Stepwise substitutions in a nanobody designed against Hahella sulfurtransferase TusC

The target is the sulfurtransferase TusC from Hahella, possibly a single domain of it: MSAKRLLFVFSNSPFGNALGAEGLDAVLAASVFDQDVTLIFQLDGIYQLMKDGDTADIGIKDHRKGFKALEMYGVDTILVDAMDMEARGITESQLAIPAQPVDRTKITETIHQADAIFTF

The starting binder is a nanobody, numbered sequentially along its chain: QVQLVESGGGLVQPGGSLRLSCAASGFTVLLHRMYWVRQAPGKGPEWLSHMKPFTGSKKYTDSVKGRFTISRDNAKNTLYLQMNSLKPDDTAVYYCVAKKRFTIDIYYWGQGTQVTVSS

Co-folded model of the target and the binder:
């Protein structure tokens, strides 16, 4: 069976729920099983990537440690919706890890090419 | 300054073997998804193989699976392609390619090395 393209879309704020942490666990599990993983952060999900001091500390501390491990698991494609960043006044320098801002056309193309999509 | 320099190409008879090398500078091979891509005359680029950052997990296209082996030497910051059982259809310019970390579509390309397989 060939490797599948798995897309993990983070759309929910880290505040008041565990969806971001569940999404990160799913990404790491998929990476261990050698799947091709792409992450998209959009809407309020962008706040999961914010540096400490820019967002609620409790959720960010847990997510930040896990997201820093992503490159060690071979995850190397992390996208952020540029319009959602602009709408929230978020700049690339405020993100805890490098992520590529992309337009909606790239988001749509990436979704269309995915073999499976998981949302958090 | 990112630089990728391929070497080891040449003329070889069908059934022969070659080993290509790609010396990288300005970035660390361990940290990047690394590819071998070839382009035969009059054809589009064919993405043959890649190696994941850190884990080193390898993938191959069907046309070369079982004949070609991608590998890296992190101490020398060098990527390799071992090519066995070469066929005339393998004639192409072979490129070493690195994906920019955390992007979907930004790549650094070497200048390529010619491989010619003929009697």
């Amino acid at each position: 069976m060939s490797a599948k393209r798995l897309l993990f879309v983070f759309s929910n704020s880290p505040f008041g729920n565990a969806l971001g942490a569940e999404g990160l666990d799913a990404v790491l599990a998929a990476s261990v099983f050698d799947q091709d993983v792409t992450l998209i952060f959009q809407l309020d999900g962008i706040y999961q990537l914010m540096k400490d001091g820019d967002t609620a500390d409790i959720g960010i501390k847990d997510h930040r440690k896990g997201f820093k491990a992503l490159e060690m698991y071979g995850v190397d494609t992390i996208l952020v919706d540029a319009m959602d960043m602009e709408a929230r006044g978020i700049t690339e320098s405020q993100l805890a890890i490098p992520a590529q801002p992309v337009d909606r056309t790239k988001i749509t193309e990436t979704i269309h090419q995915a073999d499976a999509i998981f949302t958090f | 300054q990112v630089q990728l320099v391929e070497s080891g190409g040449g003329l070889v008879q069908p059934g022969g073997s070659l080993r290509l090398s790609c010396a990288a500078s300005g970035f660390t091979v361990l940290l990047h998804r690394m590819y071998w891509v070839r382009q035969a005359p009059g054809k589009g680029p064919e993405w043959l193989s890649h190696m994941k950052p850190f884990t080193g997990s390898k993938k191959y296209t069907d046309s070369v699976k079982g004949r070609f082996t991608i590998s890296r030497d992190n101490a020398k910051n060098t990527l390799y392609l071992q090519m066995n059982s070469l066929k005339p259809d393998d004639t192409a310019v072979y490129y070493c390619v690195a994906k920019k970390r955390f992007t979907i579509d930004i790549y650094y390309w070497g200048q390529g090395t010619q491989v010619t397989v003929s009697s």

All structures and binding effects described here come from computation, not measurement.

Step 1 introduces p.Lys59His + p.Phe102Tyr into the binder. Lys59, in CDR2, forms a salt bridge with target Asp34. Phe102, in CDR3, lies against target Glu71, Asp76, Ile78 and Pro98 and pairs its backbone with that of Asp76. The prediction is enhanced binding, and the variant becomes the parent, the design on which further substitutions are made. His59 hydrogen-bonds to target Asp34, while Tyr102 adds a hydrogen bond to target Glu71 and backbone pairing with target Ile78. Binder Lys52 also reaches the backbone of target Asp34. The longer backbone pairing may help anchor CDR3, but neither substitution can be credited alone.

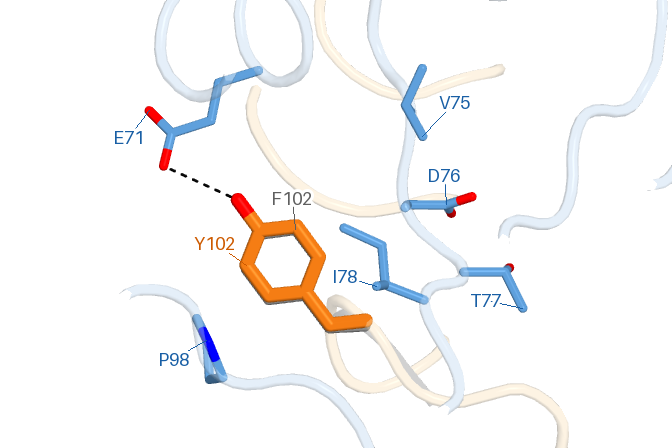
Binder p.Phe102Tyr near target Glu71, Asp76, Ile78 and Pro98, with the old side chain gray, the new one orange and target residues blue. In every panel, a dashed line is a polar contact in that particular model; some don't hold up in repeat predictions, and the text doesn't count them.

Step 2 is p.Thr55Val + p.Ser57Trp + p.Ile106Tyr. In CDR2, Thr55 rests on target Tyr73 and Ser57 hydrogen-bonds to target Asp34; in CDR3, Ile106 grazes target Gln100. The modeled complex suggests looser binding, so the parent stays. Val55 and Tyr106 only brush target Met72 and Gln100, respectively, and Trp57 leans on target Asp34 without a hydrogen bond. Both backbone bonds gained in step 1 disappear, which may account for the decline.

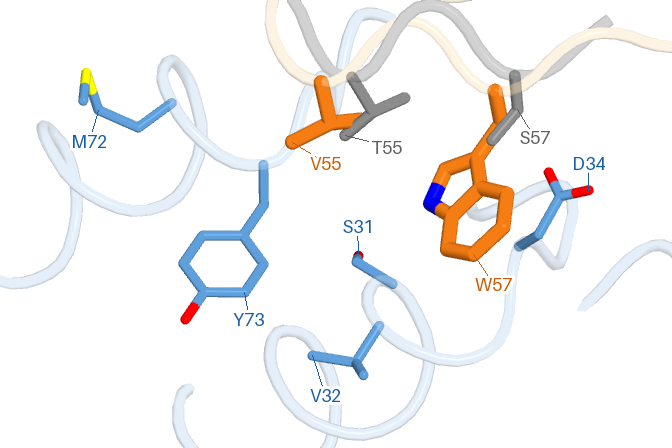
Binder p.Thr55Val + p.Ser57Trp near target Val32, Asp34, Met72 and Tyr73.

Step 3 is p.Arg33Ser + p.Lys52Gln + p.Lys99Arg, one substitution in each CDR. All three original residues form salt bridges: Arg33 with target Asp36 and Asp76, Lys52 with target Asp34 and Asp36, and Lys99 with target Asp76. This variant's predicted binding is far weaker than the parent's, and it is discarded. It cannot be placed reliably on the target, plausibly because two positive charges facing the aspartates are gone.

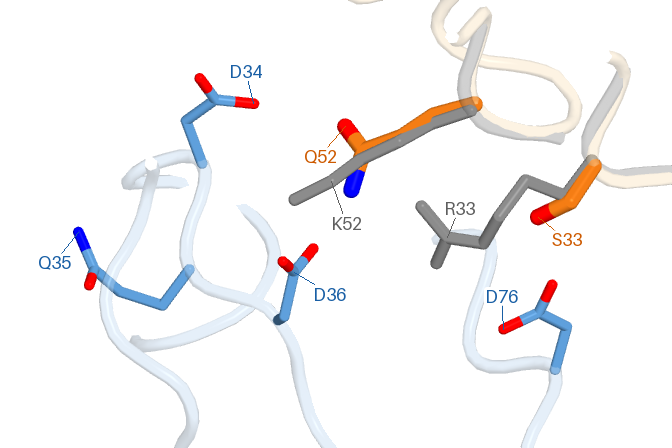
Binder p.Arg33Ser + p.Lys52Gln, laid onto the parent's pose, with target Asp34, Asp36 and Asp76.

Step 4, p.Phe54Lys, replaces a CDR2 ring that touches target Met72. Binding is predicted to be essentially unchanged, and the parent is retained. Lys54 lies against target Met72 and Gly74, while neighboring contacts shift, with binder His59 losing its bond to target Asp34. The aliphatic part of lysine apparently stands in for the ring.

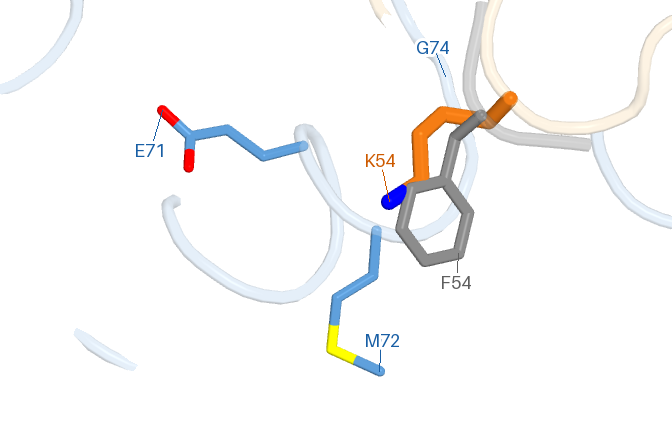
Binder p.Phe54Lys beside target Glu71, Met72 and Gly74.

Step 5 is p.Pro53Asp + p.Phe54Ser + p.Arg101Ser. In CDR2, Pro53 sits against target Gly74 and Asp76, and Phe54 against target Met72; in CDR3, Arg101 forms a salt bridge with target Glu71. Modeling suggests much looser binding, and the set is dropped. No dependable pose emerges. Placing a carboxylate beside target Asp76 while removing nonpolar surface is a possible cause.

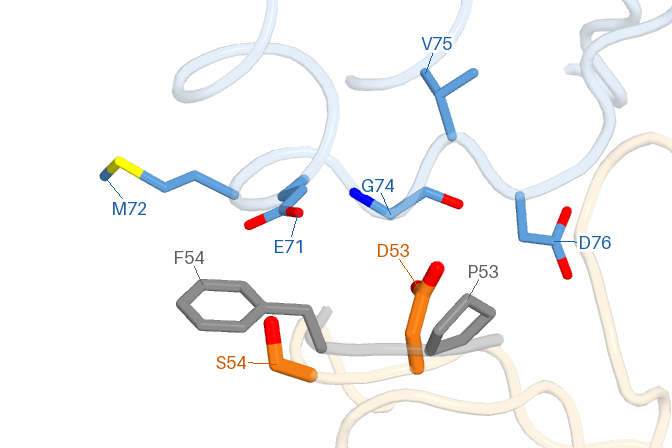
Binder p.Pro53Asp + p.Phe54Ser, laid onto the parent's pose, with target Met72, Gly74 and Asp76.

Step 6 is p.Lys52His + p.Arg101Tyr + p.Ile104Tyr. Lys52 pairs with target Asp34 and Asp36, Arg101 pairs with target Glu71, and Ile104 of CDR3 nestles among target Thr77, Leu79, Lys106 and Thr110. The computed binding of this variant is far weaker than that of the parent, which stands. Its contacts cannot be assigned with confidence; lost charge pairing or crowding by Tyr104 could be responsible.

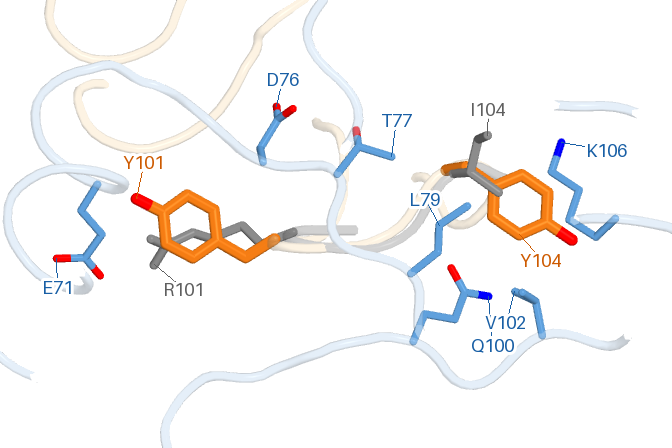
Binder p.Arg101Tyr + p.Ile104Tyr with target Glu71, Thr77, Leu79 and Lys106.

Step 7 is p.Tyr102Gln + p.Asp105Asn, both in CDR3. Tyr102 covers target Asp76, Ile78 and Pro98, while Asp105 hydrogen-bonds to target Gln100 and forms a salt bridge with target Lys106. The prediction is sharply reduced binding, and neither substitution is kept. The binding geometry is uncertain, but losing both an aromatic surface and a charge pair would plausibly unseat the loop.

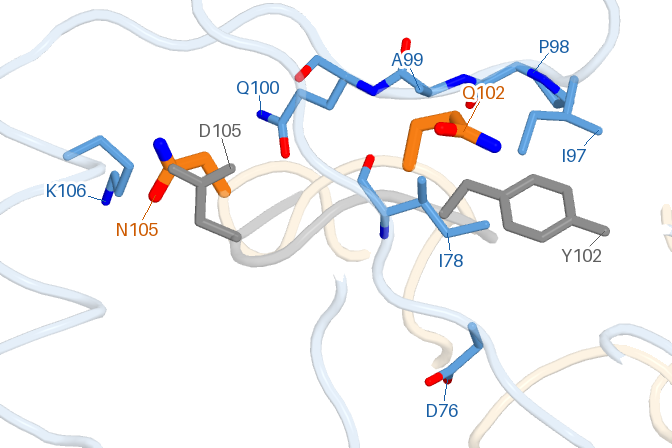
Binder p.Tyr102Gln + p.Asp105Asn, laid onto the parent's pose, with target Ile78, Pro98, Gln100 and Lys106.

Step 8, p.Phe54Ile, returns to the ring beside target Met72. The modeled complex suggests tighter binding, and this variant becomes the parent. Ile54 settles against target Gly74, where a compact, branched side chain may fit better. The contacts do not readily explain the gain, since binder Thr55, His59 and Tyr102 lose their links to target Tyr73, Asp34 and Glu71, respectively.

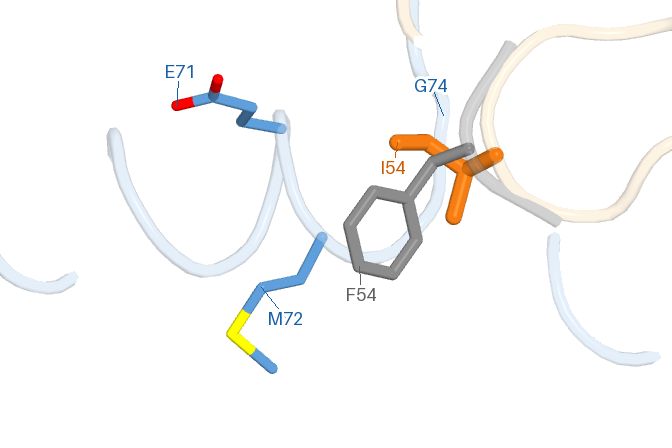
Binder p.Phe54Ile beside target Glu71, Met72 and Gly74.

Step 9 is p.Thr103Leu + p.Ile106Gln, in CDR3. Thr103 rests against target Gln100, which binder Ile106 only skims. Binding of this variant is expected to be far weaker than the parent's, and it is set aside. No reliable complex is obtained. Leucine may disturb the loop next to the backbone pairing of binder Tyr102, although the two effects are not separated.

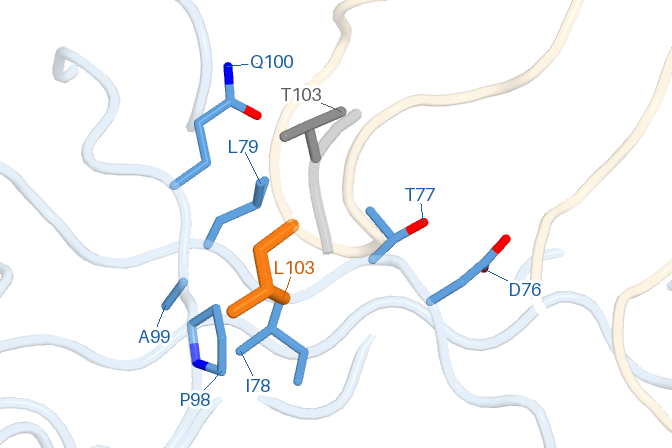
Binder p.Thr103Leu, laid onto the parent's pose, with target Ile78, Pro98 and Gln100.

Step 10 is p.Arg33Gly + p.Tyr102Phe. Arg33 bridges target Asp36 and Asp76, and Tyr102 lies on target Asp76, Ile78 and Pro98. Greatly reduced binding is predicted, leaving the parent in place. The variant has no well-defined pose. Because the starting design docks with Phe102, the loss of Arg33 is the likelier cause, though it is not tested alone.

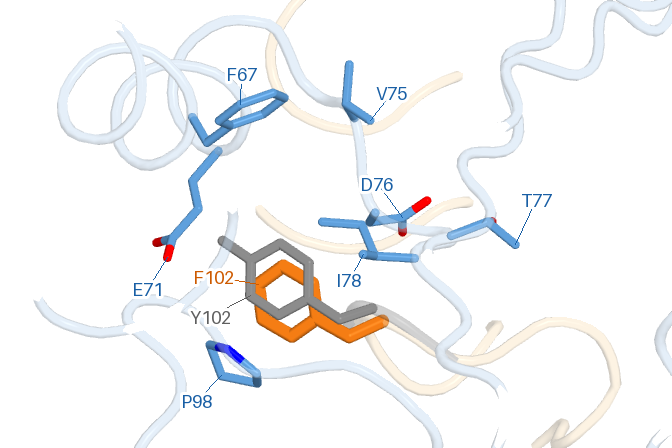
Binder p.Tyr102Phe with target Glu71, Asp76, Ile78 and Pro98.

Step 11, p.Asp105Trp, replaces the partner of target Gln100 and Lys106. Modeling suggests that this single change loosens binding severely, and it is not adopted. With no trustworthy pose, it is unclear whether the missing carboxylate or the bulky indole does more harm, but a small acidic residue seems to suit this polar patch.

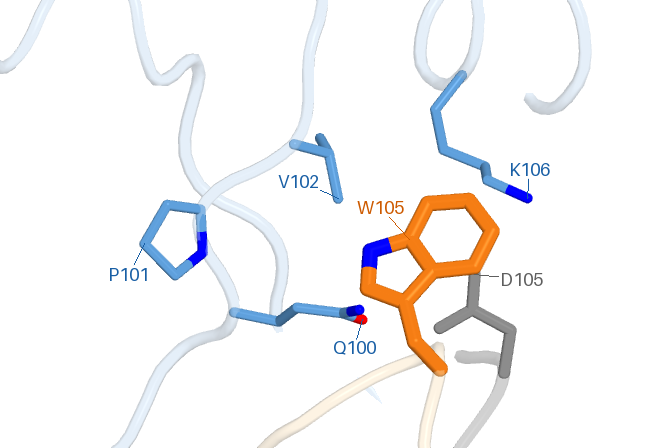
Binder p.Asp105Trp, laid onto the parent's pose, with target Gln100 and Lys106.

Step 12 is p.Ile54Val + p.Thr103Val. Ile54 contacts target Gly74, and Thr103 contacts target Gln100. This variant's modeled binding is far weaker than that of the parent, which is kept. Val54 touches target Met72 and Gly74, Val103 still meets target Gln100, and binder His59 regains its bond to target Asp34. However, binder Asp105 loses its hydrogen bond to target Gln100. Valine resembles threonine in shape, so the hydroxyl of Thr103 may matter, though Val54 could contribute.

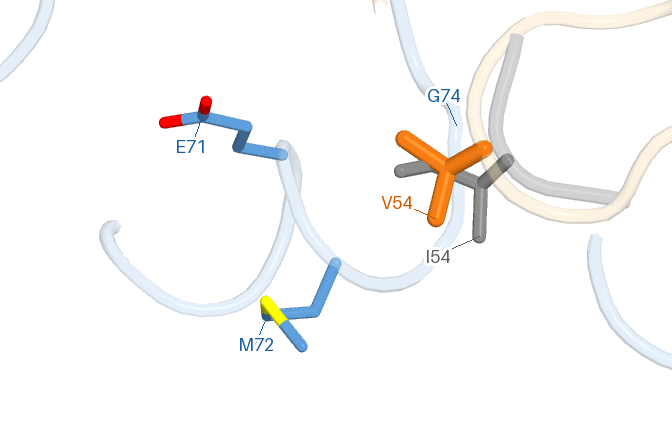
Binder p.Ile54Val beside target Glu71, Met72 and Gly74.

Step 13, p.Leu31Phe, alters a CDR1 residue in marginal contact with target Glu71. The prediction is no appreciable effect on binding, and Leu31 stays. Phe31 makes no consistent contact with the target, suggesting that extra nonpolar surface goes unused at this edge.

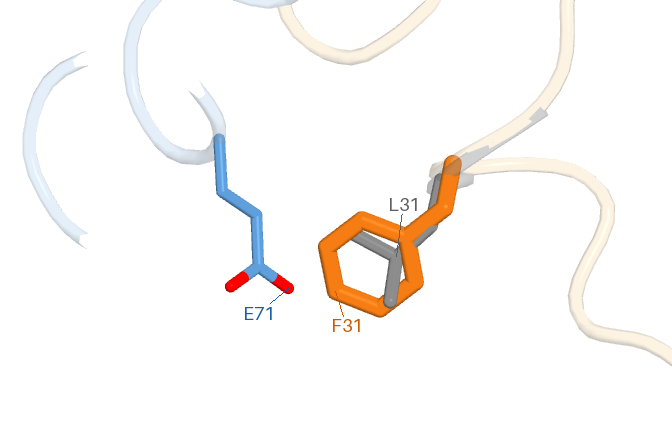
Binder p.Leu31Phe near target Glu71.

Step 14, p.Thr103Gln, changes only the threonine resting on target Gln100. The modeled complex suggests much looser binding, and the parent remains. Gln103 still touches target Gln100, but three binder residues lose interactions: Lys99 its salt bridge to target Asp76, Tyr102 its backbone bond to target Ile78, and Asp105 its hydrogen bond to target Gln100. Together with steps 9 and 12, this implies that Thr103 helps hold CDR3 in a shape that lets its neighbors engage.

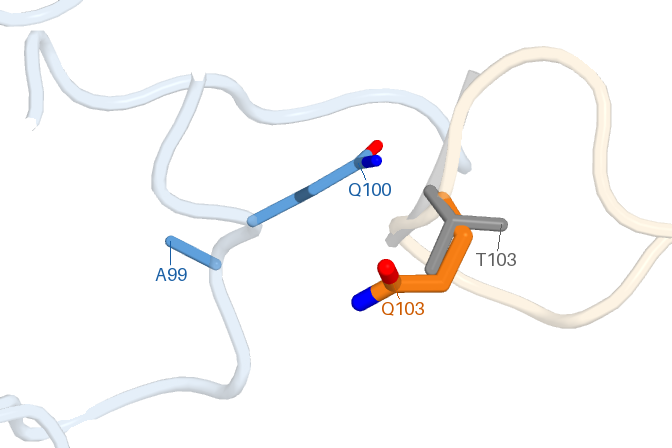
Binder p.Thr103Gln beside target Ala99 and Gln100.

Step 15 is p.Pro53Ile + p.Asp105Asn. Pro53 abuts target Gly74 and Asp76, and Asp105 engages target Gln100 and Lys106. Predicted binding for this variant is far weaker than the parent's, and it goes no further. Its placement is unresolved. Every variant lacking Asp105 fares badly, consistent with a need for its charge, although losing proline's rigidity could also unsettle CDR2.

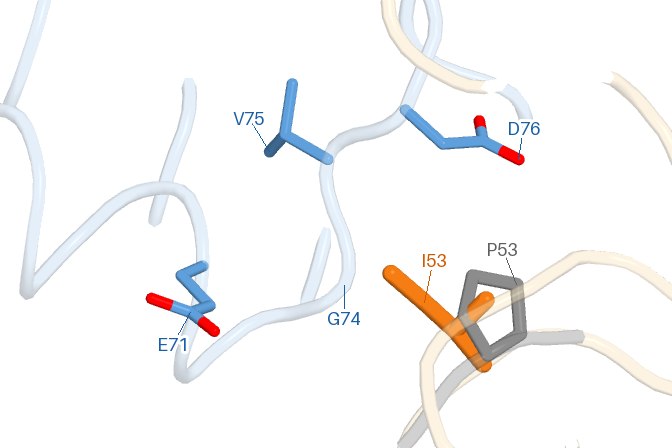
Binder p.Pro53Ile, laid onto the parent's pose, with target Gly74 and Asp76.

Step 16 is p.Thr55Arg + p.Ser57Asn + p.Arg101Leu. Thr55 now has no stable target contact, Ser57 hydrogen-bonds to target Asp34, and Arg101 pairs with target Glu71. Enhanced binding is predicted, and all three substitutions enter the parent. Arg55 lies against target Val32, Asn57 against target Asp34 and Leu101 against target Asp76. Binder His59 recovers its bond to target Asp34, while binder Lys52 loses its bond to that residue's backbone. The new packing may outweigh the lost salt bridge, but the individual contributions are unknown.

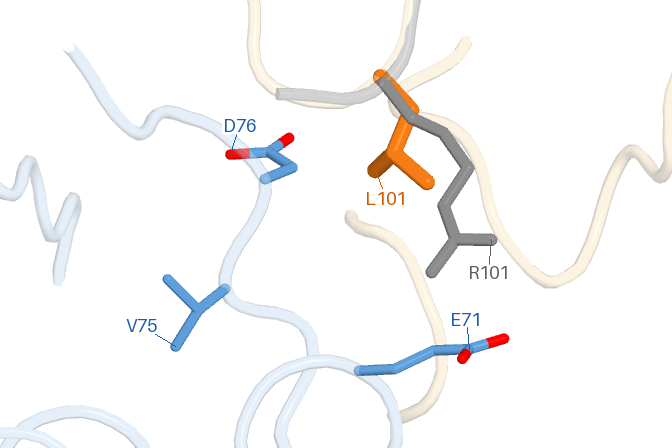
Binder p.Arg101Leu with target Glu71, Val75 and Asp76.

Step 17 is p.Tyr102Arg + p.Ile104His. Tyr102 spans target Asp76, Ile78, Ile97 and Pro98, and Ile104 fits against target Thr77, Leu79 and Lys106. Modeling suggests far looser binding, and the pair is rejected. No convincing pose is found, probably because charged or polar side chains suit these partly hydrophobic surfaces poorly.

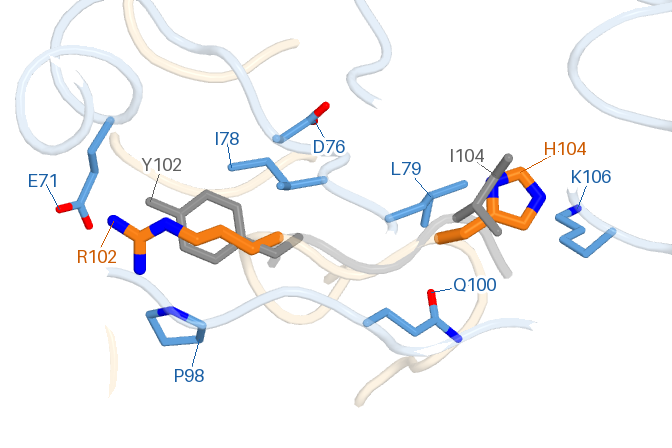
Binder p.Tyr102Arg + p.Ile104His with target Asp76, Ile78, Leu79, Pro98 and Lys106.

Step 18 is p.Arg55Ser + p.His59Lys. Arg55 touches target Val32, and His59 hydrogen-bonds to target Asp34. This variant's computed binding is weaker than the parent's, so it is not carried forward. Ser55 hydrogen-bonds to target Asp34, but Lys59 merely grazes target Ala3 and does not restore its original salt bridge. The new serine bond apparently fails to make up for the contacts surrendered.

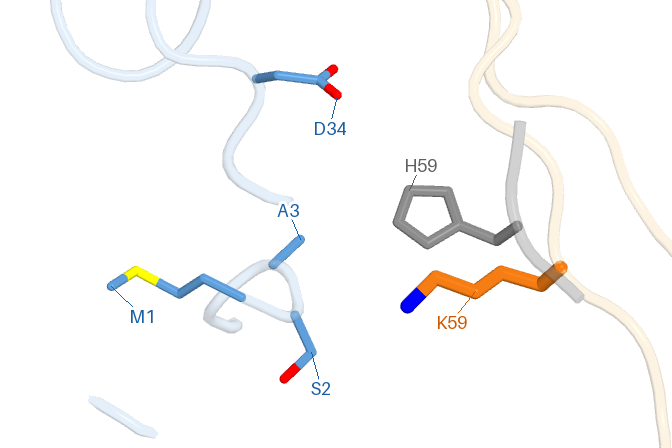
Binder p.His59Lys near target Ala3 and Asp34.

The best design overall arises in step 16 and carries p.Phe54Ile + p.Thr55Arg + p.Ser57Asn + p.Lys59His + p.Arg101Leu + p.Phe102Tyr. It is predicted to bind far better than the starting design, and its interface is modeled with confidence.

Its sequence is: QVQLVESGGGLVQPGGSLRLSCAASGFTVLLHRMYWVRQAPGKGPEWLSHMKPIRGNKHYTDSVKGRFTISRDNAKNTLYLQMNSLKPDDTAVYYCVAKKLYTIDIYYWGQGTQVTVSS

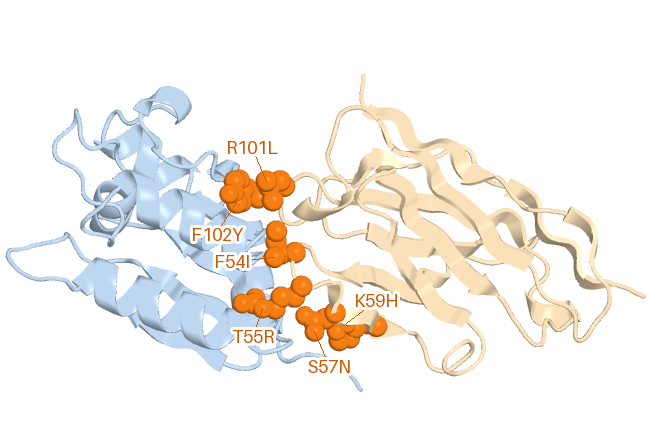
The final complex, with the target pale blue, the binder pale orange and side chains that differ from the start as orange spheres.

Against this target, the predictions favor positive charge at binder Arg33, Lys52 and Lys99, facing the acidic patch of target Asp34, Asp36 and Asp76. They also favor a CDR3 whose backbone pairs with target Asp76 and Ile78. In that binder loop they prefer an aromatic residue at 102, tyrosine in the best design, followed by threonine at 103, an aliphatic residue at 104 against target Leu79, and aspartate at 105 for target Gln100 and Lys106. Of these preferences, only those at 103 and 105 are supported by single substitutions; the rest are inferred from combined changes.

The surrounding binder positions allow more variation. The predictions favor isoleucine at 54, the only gain traced to one substitution, beside a retained Pro53. His59 is favored in company with Tyr102, and Arg55, Asn57 and Leu101 as a group, so a salt bridge to target Glu71 appears dispensable. The predictions argue against removing the basic residues facing the aspartates, replacing Thr103 or Asp105, or putting strongly polar side chains at 102 and 104, and they show no benefit from a larger side chain at 31.